The target was an ASCH domain-containing protein from Candidatus Yanofskybacteria, possibly a single domain of it.

Target sequence: MKRLNFVDEALIPIILGKKRITIRKYREGSHDVTFAQILRAEFPCGLGLLIRVTNTPDKTPLKMLSQDTLERDGYANHEEALADLKNFYPYLTMESDVIAISFEPLGYSISFEDQPLIDARDVAFPAW

Starting nanobody (VHH) binder, numbered sequentially along the chain: EVQLVESGGGLVQAGGSLRLSCVASGITFDDDALAWYRQPPGNERDWVATIDEDEIYYADSVKGRFTVSRDNAKNTLYLQMNSLEPEDTATYYCWDEESHIWGQGTLVTVSS

Structure prediction before any mutation:
């Protein structure tokens, strides 16, 4: 099953329906998800959540994302989105291609996965 | 178990060169985007360079002096550091973007 990593802070907004989009840097072969695909959303706290993709994600320059898309991911504007994304992609610009994945949680998915023996710092960079 | 292990750090005089390596075990880098970061003493971790297939990016402070490369057959990421300056003194970490795994770091000290 394909996995998406999220920050722990995203867990509650996703469960409550307040976060239904995640924006990632586009990379061919990465985040290649399709409509209706079921994914495992993973959180550093050890929880997992099943989600279903609700759009047909397509690459788009960051500057071309709609205001609705930005607001659904919790950003007020493109500048705020860029600043947050640069925590994961320091070289990102407004012209960089991103992919917006729209999703819904499946309301029964709770799982734990044993973590490798790694320093807690080693899981520090999931995306919003 | 999954590990990234950096090596090649040490003490070098200003103007010198070092080559850092990062070897993965428990995973294969494949076509993952890979990065080098550094943490100067008493400072936050700073991005240095990223390699993603044919896309290579450098922080302005190292552009022209550092070269990132990879050898997938050896499951190894490299950082060639030339024209080293005292400001390059830091612990250098490798990072795998897809797995979100960090290495343990290797210390580079540049003396004047």
């Amino acid at each position: 099953m394909k996995r998406l990593n999220f920050v722990d802070e995203a867990l509650i907004p996703i469960i409550l329906g307040k976060k239904r989009i995640t924006i990632r840097k586009y990379r061919e072969g990465s985040h290649d998800v399709t409509f209706a695909q079921i994914l495992r959303a993973e959180f550093p706290c050890g929880l997992g959540l099943l989600i279903r993709v609700t759009n047909t994600p397509d690459k788009t320059p960051l500057k071309m994302l709609s205001q609705d898309t930005l607001e659904r991911d919790g950003y007020a504007n493109h500048e705020e989105a860029l600043a947050d994304l640069k925590n994961f992609y320091p070289y990102l610009t407004m012209e960089s291609d991103v992919i917006a994945i729209s999703f819904e949680p499946l309301g029964y998915s709770i799982s734990f996965e044993d973590q490798p023996l790694i320093d807690a710092r080693d899981v520090a960079f999931p995306a919003w | 178990e999954v590990q990234l292990v950096e090596s090649g750090g040490g003490l070098v005089q200003a103007g010198g060169s070092l080559r850092l390596s990062c070897v993965a075990s428990g995973i294969t880098f494949d076509d993952d985007a890979l990065a080098w970061y550094r943490q100067p003493p008493g400072n936050e971790r700073d991005w240095v360079a990223t390699i993603d297939e044919d896309e290579i990016y450098y922080a302005d402070s190292v552009k022209g002096r550092f070269t990132v490369s990879r050898d997938n057959a050896k499951n190894t990421l490299y950082l060639q550091m030339n024209s080293l300056e005292p400001e390059d003194t830091a612990t250098y970490y490798c990072w795998d973007e897809e797995s979100h795994i960090w290495g343990q770091g290797t210390l580079v000290t540049v003396s004047s």

All structures and binding outcomes here were computed from predicted complexes, and none was measured.

## Variant 1: positions 57 and 98

Per the model, changing the binder's tyrosine 57 to threonine and glutamate 98 to arginine probably lowered affinity, and the starting design was kept. Tyr57 in CDR2 had packed against target Tyr91, and Glu98 in CDR3 had hydrogen-bonded to target Ser30. The variant could not be placed reliably. Either the lost ring or the reversed charge could have been responsible.

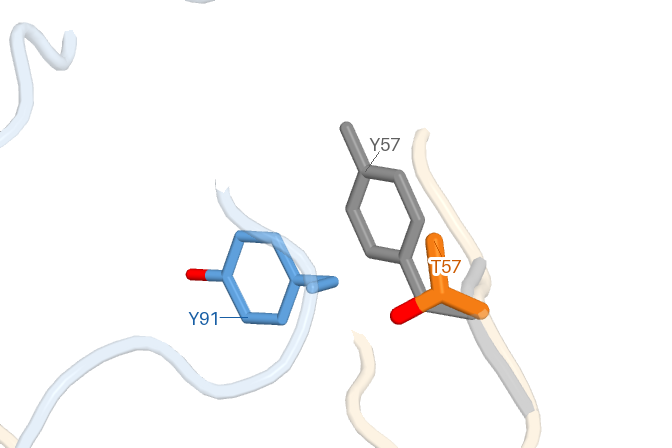
Tyrosine 57 to threonine, overlaid on the earlier pose, with the old side chain gray, the new one orange and target Tyr91 blue. Throughout, dashed lines are the polar contacts of just the one model drawn; the text goes by what most predictions agree on, which may be fewer bonds.

## Variant 2: position 52

Relative to the starting design, the aspartate 52 to asparagine variant was predicted to bind better, and it became the best design so far. This CDR2 residue gave up salt bridges to target Lys25 and Arg27 but still packed against Arg27.

The binder also shifted. Its His100 left target Phe125 and joined binder Trp95 against target Phe88, while its Glu98 gained a backbone hydrogen bond to target Asn5. Removing the charge may have let CDR3 settle into a position worth more than the lost salt bridges.

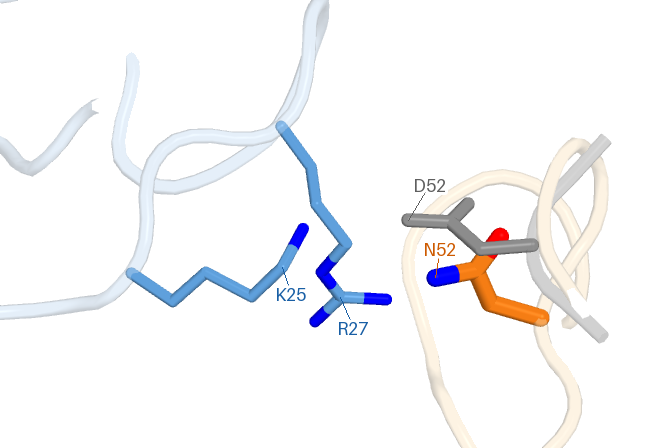
Aspartate 52 to asparagine, with target Lys25 and Arg27.

## Variant 3: position 31

Aspartate 31 to leucine in CDR1 had a neutral influence on predicted binding and was not adopted. Both residues made a backbone hydrogen bond to target Arg27. That contact survived a very different side chain, which likely explained the tolerance.

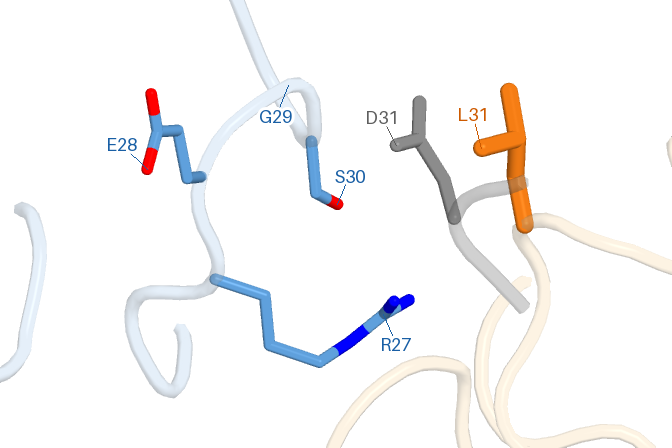
Aspartate 31 to leucine, with target Arg27, Glu28, Gly29 and Ser30.

## Variant 4: position 98

The glutamate 98 to asparagine variant's affinity was estimated to be far lower than that of the best design so far, which stood. Besides its backbone bond to target Asn5, Glu98 had hydrogen-bonded to target His31. With the shorter, neutral asparagine, no dependable pose emerged. An acid may have suited this spot because target Arg27 lay nearby.

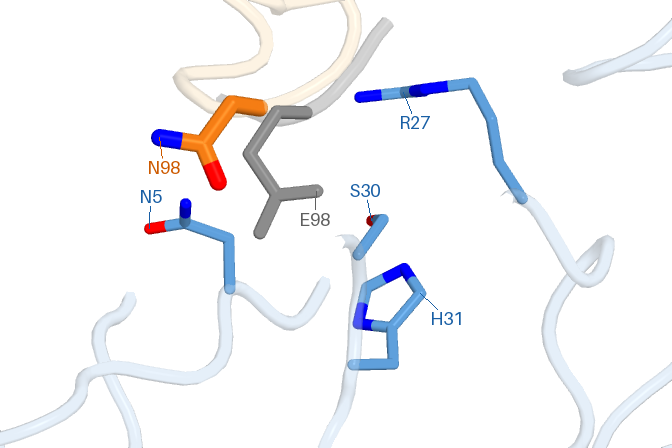
Glutamate 98 to asparagine, with target Asn5, Arg27, Ser30 and His31.

## Variant 5: positions 57 and 97

According to the model, tyrosine 57 to asparagine with glutamate 97 to alanine probably lowered affinity sharply, and both were dropped. Glu97 in CDR3 had formed a salt bridge with target Arg27, packed against target Tyr89 and hydrogen-bonded to target Tyr91, the ring that binder Tyr57 also touched. The predicted complex became uncertain. Both substitutions removed a partner of that ring, so the blame could not be divided.

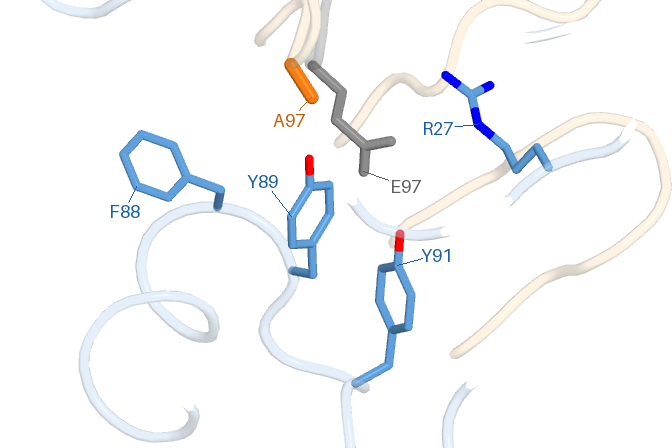
Glutamate 97 to alanine, overlaid on the earlier pose, with target Arg27, Phe88, Tyr89 and Tyr91.

## Variant 6: position 97

Compared with the best design so far, the glutamate 97 to methionine variant was predicted to bind much worse and was discarded. The model found no convincing placement. Methionine is long enough to pack, but cannot replace a carboxylate's salt bridge to target Arg27 or its hydrogen bond to target Tyr91. Those polar contacts therefore appeared to matter more than bulk.

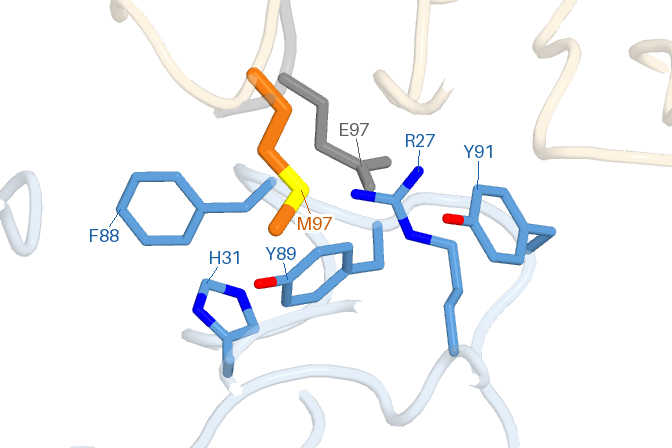
Glutamate 97 to methionine, overlaid on the earlier pose, with target Arg27, His31, Phe88, Tyr89 and Tyr91.

## Variant 7: position 101

Isoleucine 101 to leucine in CDR3 strongly disfavored predicted binding and was not kept. Ile101 had only grazed target Pro44, yet its isomer left the binder without a reliable pose. The contacts did not explain this, though isoleucine's branching near the backbone may have helped shape the loop.

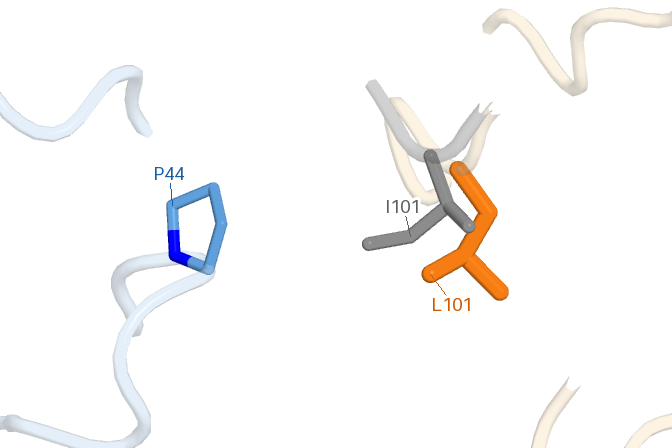
Isoleucine 101 to leucine, overlaid on the earlier pose, with target Pro44.

## Variant 8: positions 97 and 99

With glutamate 97 to glutamine and serine 99 to glycine, affinity was estimated to be far below that of the best design so far, so neither was retained. The binder's position became doubtful. Glutamine kept the shape of Glu97 but lacked the charge that paired with target Arg27. Ser99 had only brushed target Asn5 and Pro44, but glycine could also have loosened CDR3.

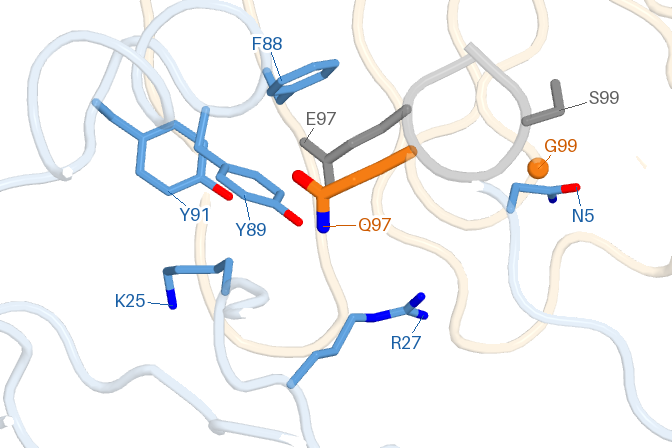
Glutamate 97 to glutamine and serine 99 to glycine, with target Asn5, Lys25, Arg27, Phe88, Tyr89 and Tyr91.

## Variant 9: position 100

Per the model, histidine 100 to phenylalanine probably boosted affinity, and this became the best design so far. His100 in CDR3 had packed against target Phe6, Val7 and Phe88. Phenylalanine kept those contacts and added target Asn5, and its larger, nonpolar ring plausibly suited this hydrophobic patch better. Nearby, binder Glu98 gained a salt bridge to target Arg27, and binder Ile101 now packed against target Pro44.

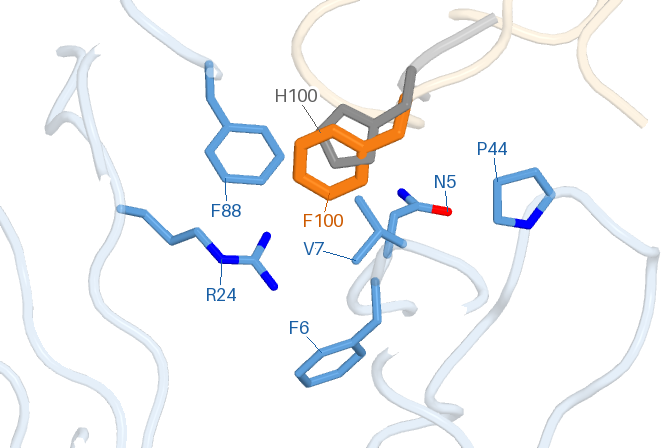
Histidine 100 to phenylalanine, with target Asn5, Phe6, Val7, Arg24, Pro44 and Phe88.

## Variant 10: positions 98 and 101

Against the best design so far, the variant combining glutamate 98 to glycine with isoleucine 101 to aspartate was expected to bind much worse, and the pair was rejected. No trustworthy pose was obtained. Glycine removed the side chain that had engaged target Arg27 and His31, while aspartate put a charge where a hydrocarbon had met target Pro44. Either could have been costly.

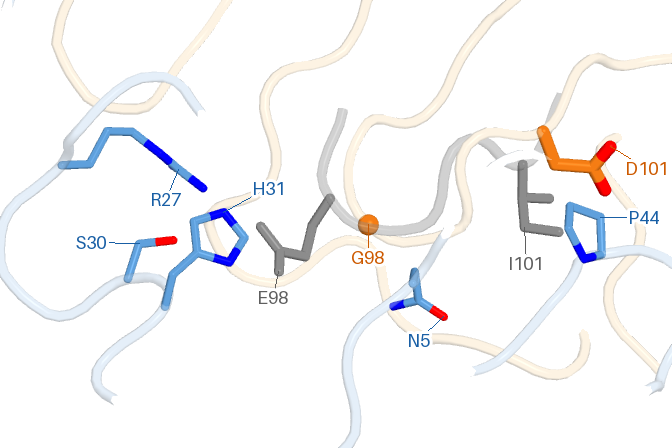
Glutamate 98 to glycine and isoleucine 101 to aspartate, with target Asn5, Arg27, Ser30, His31 and Pro44.

## Variant 11: position 98

Glutamate 98 to serine disfavored binding in the model, so glutamate stayed. Serine preserved the backbone hydrogen bond to target Asn5 but lost the salt bridge to target Arg27 and the hydrogen bond to target His31. As with asparagine, a neutral polar group seemed a poor replacement for the acid.

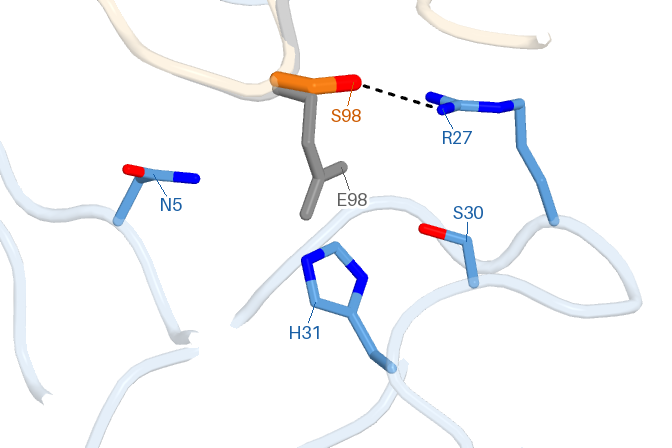
Glutamate 98 to serine, with target Asn5, Arg27, Ser30 and His31.

## Variant 12: position 57

The tyrosine 57 to isoleucine variant's affinity was estimated to be lower than that of the best design so far, and it was set aside. Isoleucine still packed against target Tyr91, but a salt bridge between binder Glu55 and target Lys25 disappeared. The aromatic ring may have both fitted the target better and held CDR2 in place.

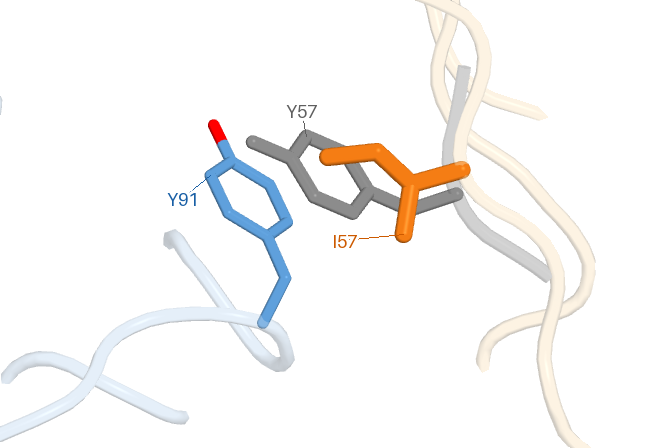
Tyrosine 57 to isoleucine, with target Tyr91.

## Variant 13: position 99

By the model's estimate, serine 99 to valine probably lowered affinity, and serine was retained. Valine packed against target Asn5, which serine had only skimmed, but binder Trp95 lost its contact with target Phe88. The local gain may have come at the expense of the loop's overall fit.

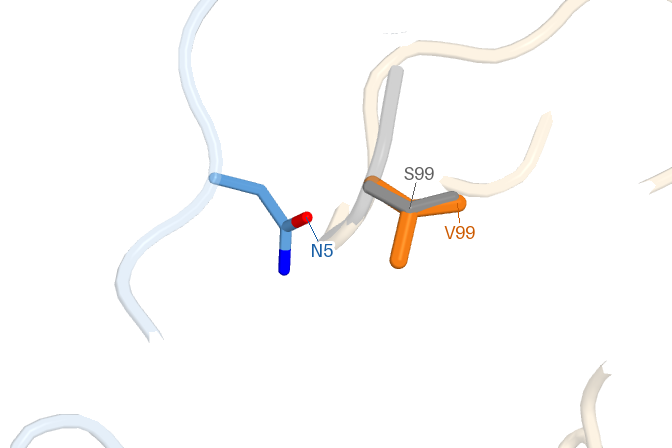
Serine 99 to valine, with target Asn5.

## Variant 14: position 100

Relative to the best design so far, the phenylalanine 100 to valine variant was predicted to bind far worse and was not carried forward. The model could not settle on a pose. Valine was presumably too small to span target Asn5, Phe6, Val7 and Phe88. Since histidine had also supported a pose, a flat ring seemed to matter beyond hydrophobicity alone.

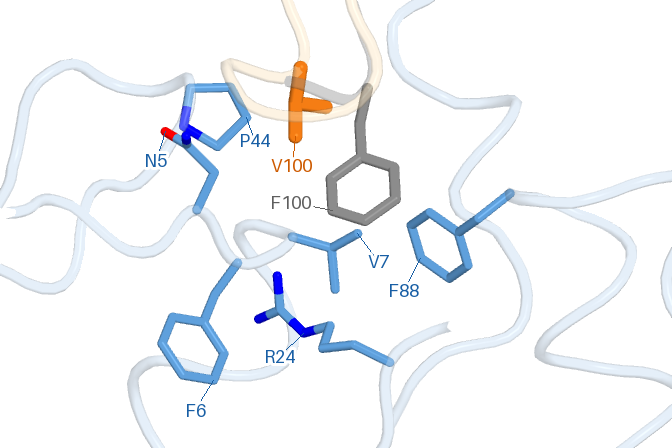
Phenylalanine 100 to valine, with target Asn5, Phe6, Val7, Arg24, Pro44 and Phe88.

## Variant 15: positions 32 and 57

Aspartate 32 to threonine together with tyrosine 57 to arginine strongly disfavored predicted binding, and neither was kept. Asp32 in CDR1 had made only slight contact with target Arg27, while Tyr57 had rested against target Tyr91. The variant had no credible placement. Both substitutions made the binder more positive near a basic part of the target, but their effects could not be separated.

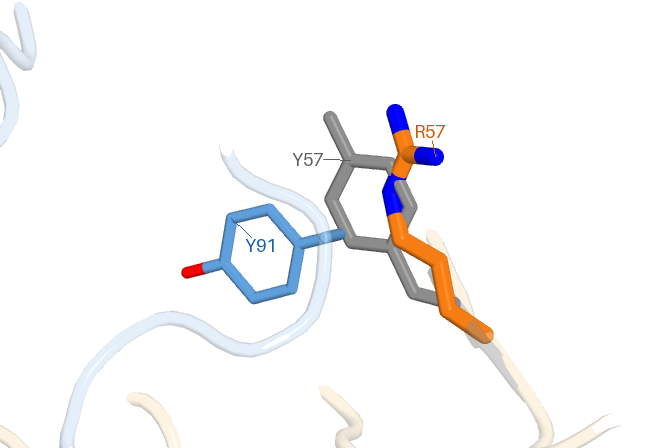
Tyrosine 57 to arginine, with target Tyr91.

## Variant 16: positions 33 and 99

With alanine 33 to glycine and serine 99 to threonine, affinity was estimated to be close to that of the best design so far, which remained in place. Position 33 in CDR1 still just reached target Arg27, and position 99 still grazed target Asn5 and Pro44. Binder Ile101 lost its packing against target Pro44, with no evident net cost.

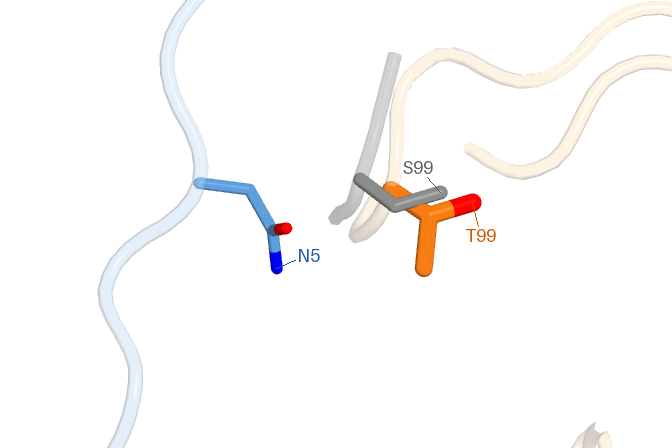
Serine 99 to threonine, with target Asn5.

## Variant 17: positions 98 and 99

Per the model, glutamate 98 to aspartate with serine 99 to threonine probably raised affinity, and both entered the best design so far. Asp98 kept the backbone bond to target Asn5 and the salt bridge to target Arg27, though it lost the hydrogen bond to target His31. Thr99 now packed against target Asn5 and, unlike with valine, binder Trp95 stayed on target Phe88.

The shorter acid may have drawn the loop closer while keeping its charge. Neither substitution was tested alone, so the credit belonged to the pair.

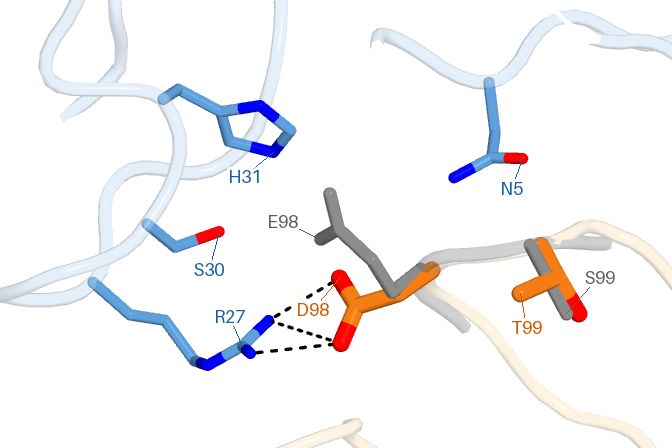
Glutamate 98 to aspartate and serine 99 to threonine, with target Asn5, Arg27, Ser30 and His31.

## Variant 18: positions 52 and 100

Compared with the best design so far, the variant combining asparagine 52 to aspartate with phenylalanine 100 to proline was expected to bind much worse, and both substitutions were discarded. No reliable complex was predicted. Aspartate restored the less favored charge beside target Arg27, while proline removed the ring from the target's hydrophobic patch and constrained the CDR3 backbone. Both could have contributed.

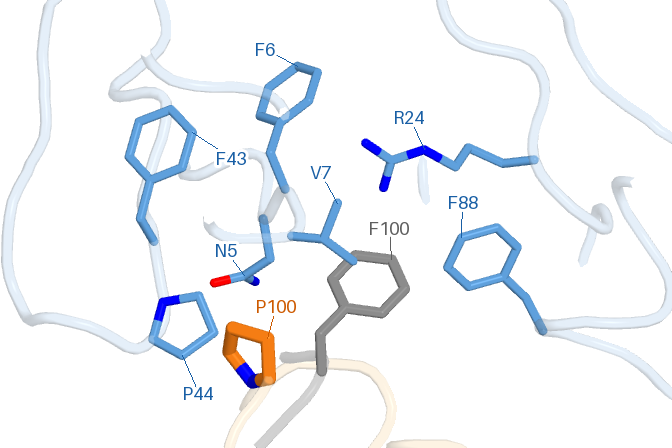
Phenylalanine 100 to proline, overlaid on the earlier pose, with target Asn5, Phe6, Val7, Arg24, Phe43, Pro44 and Phe88.

## Variant 19: position 57

Tyrosine 57 to arginine on its own strongly disfavored binding in the model, and tyrosine stayed. The pose was again uncertain. Arginine can stack on aromatic rings, but here a flexible, charged side chain apparently could not stand in for tyrosine against target Tyr91. This substitution might therefore have been enough to explain variant 15.

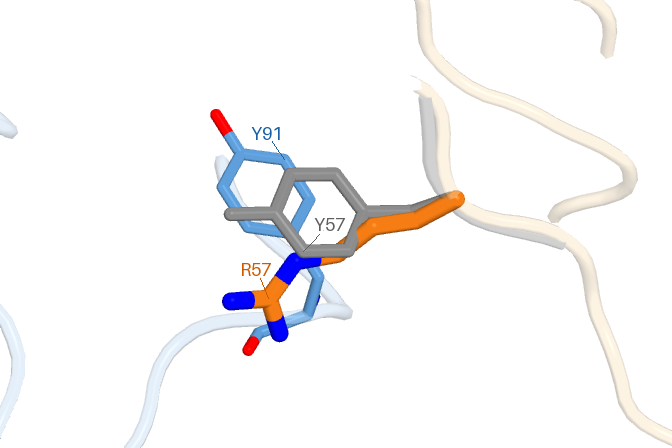
Tyrosine 57 to arginine, overlaid on the earlier pose, with target Tyr91.

## The final design and the target's preferences

The best design overall was variant 17, carrying aspartate 52 to asparagine, glutamate 98 to aspartate, serine 99 to threonine and histidine 100 to phenylalanine. It was predicted to bind far better than the starting design, with moderate confidence in the modelled interface.

Final sequence: EVQLVESGGGLVQAGGSLRLSCVASGITFDDDALAWYRQPPGNERDWVATINEDEIYYADSVKGRFTVSRDNAKNTLYLQMNSLEPEDTATYYCWDEDTFIWGQGTLVTVSS

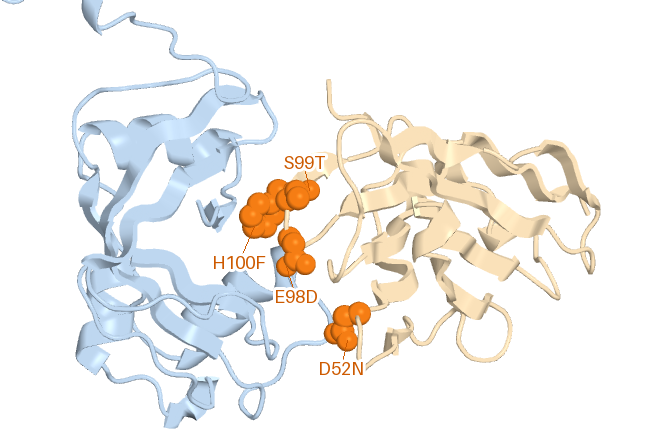
The whole final complex, with the target pale blue, the binder pale orange and the side chains that differ from the start as orange spheres.

The predictions favored an interface carried largely by CDR3. Target Arg27 was best met by two binder acids, Glu97 and Asp98, with neutral Asn52 packed alongside. The target patch of Phe6, Val7 and Phe88 favored a nonpolar aromatic ring at binder position 100, with binder Trp95 also against Phe88. Target Tyr91 favored tyrosine at binder position 57 and was further contacted by binder Trp47 and Thr50, which were never varied.

At the edges, the predictions favored isoleucine at binder position 101 against target Pro44, and a small hydroxyl-bearing residue at 99 beside target Asn5. Binder position 31 tolerated a very different side chain. The changes to avoid, by the same predictions, were removing either CDR3 acid, restoring aspartate at 52, replacing the ring at 57 or 100 with a nonaromatic side chain, and placing valine at 99 or leucine at 101.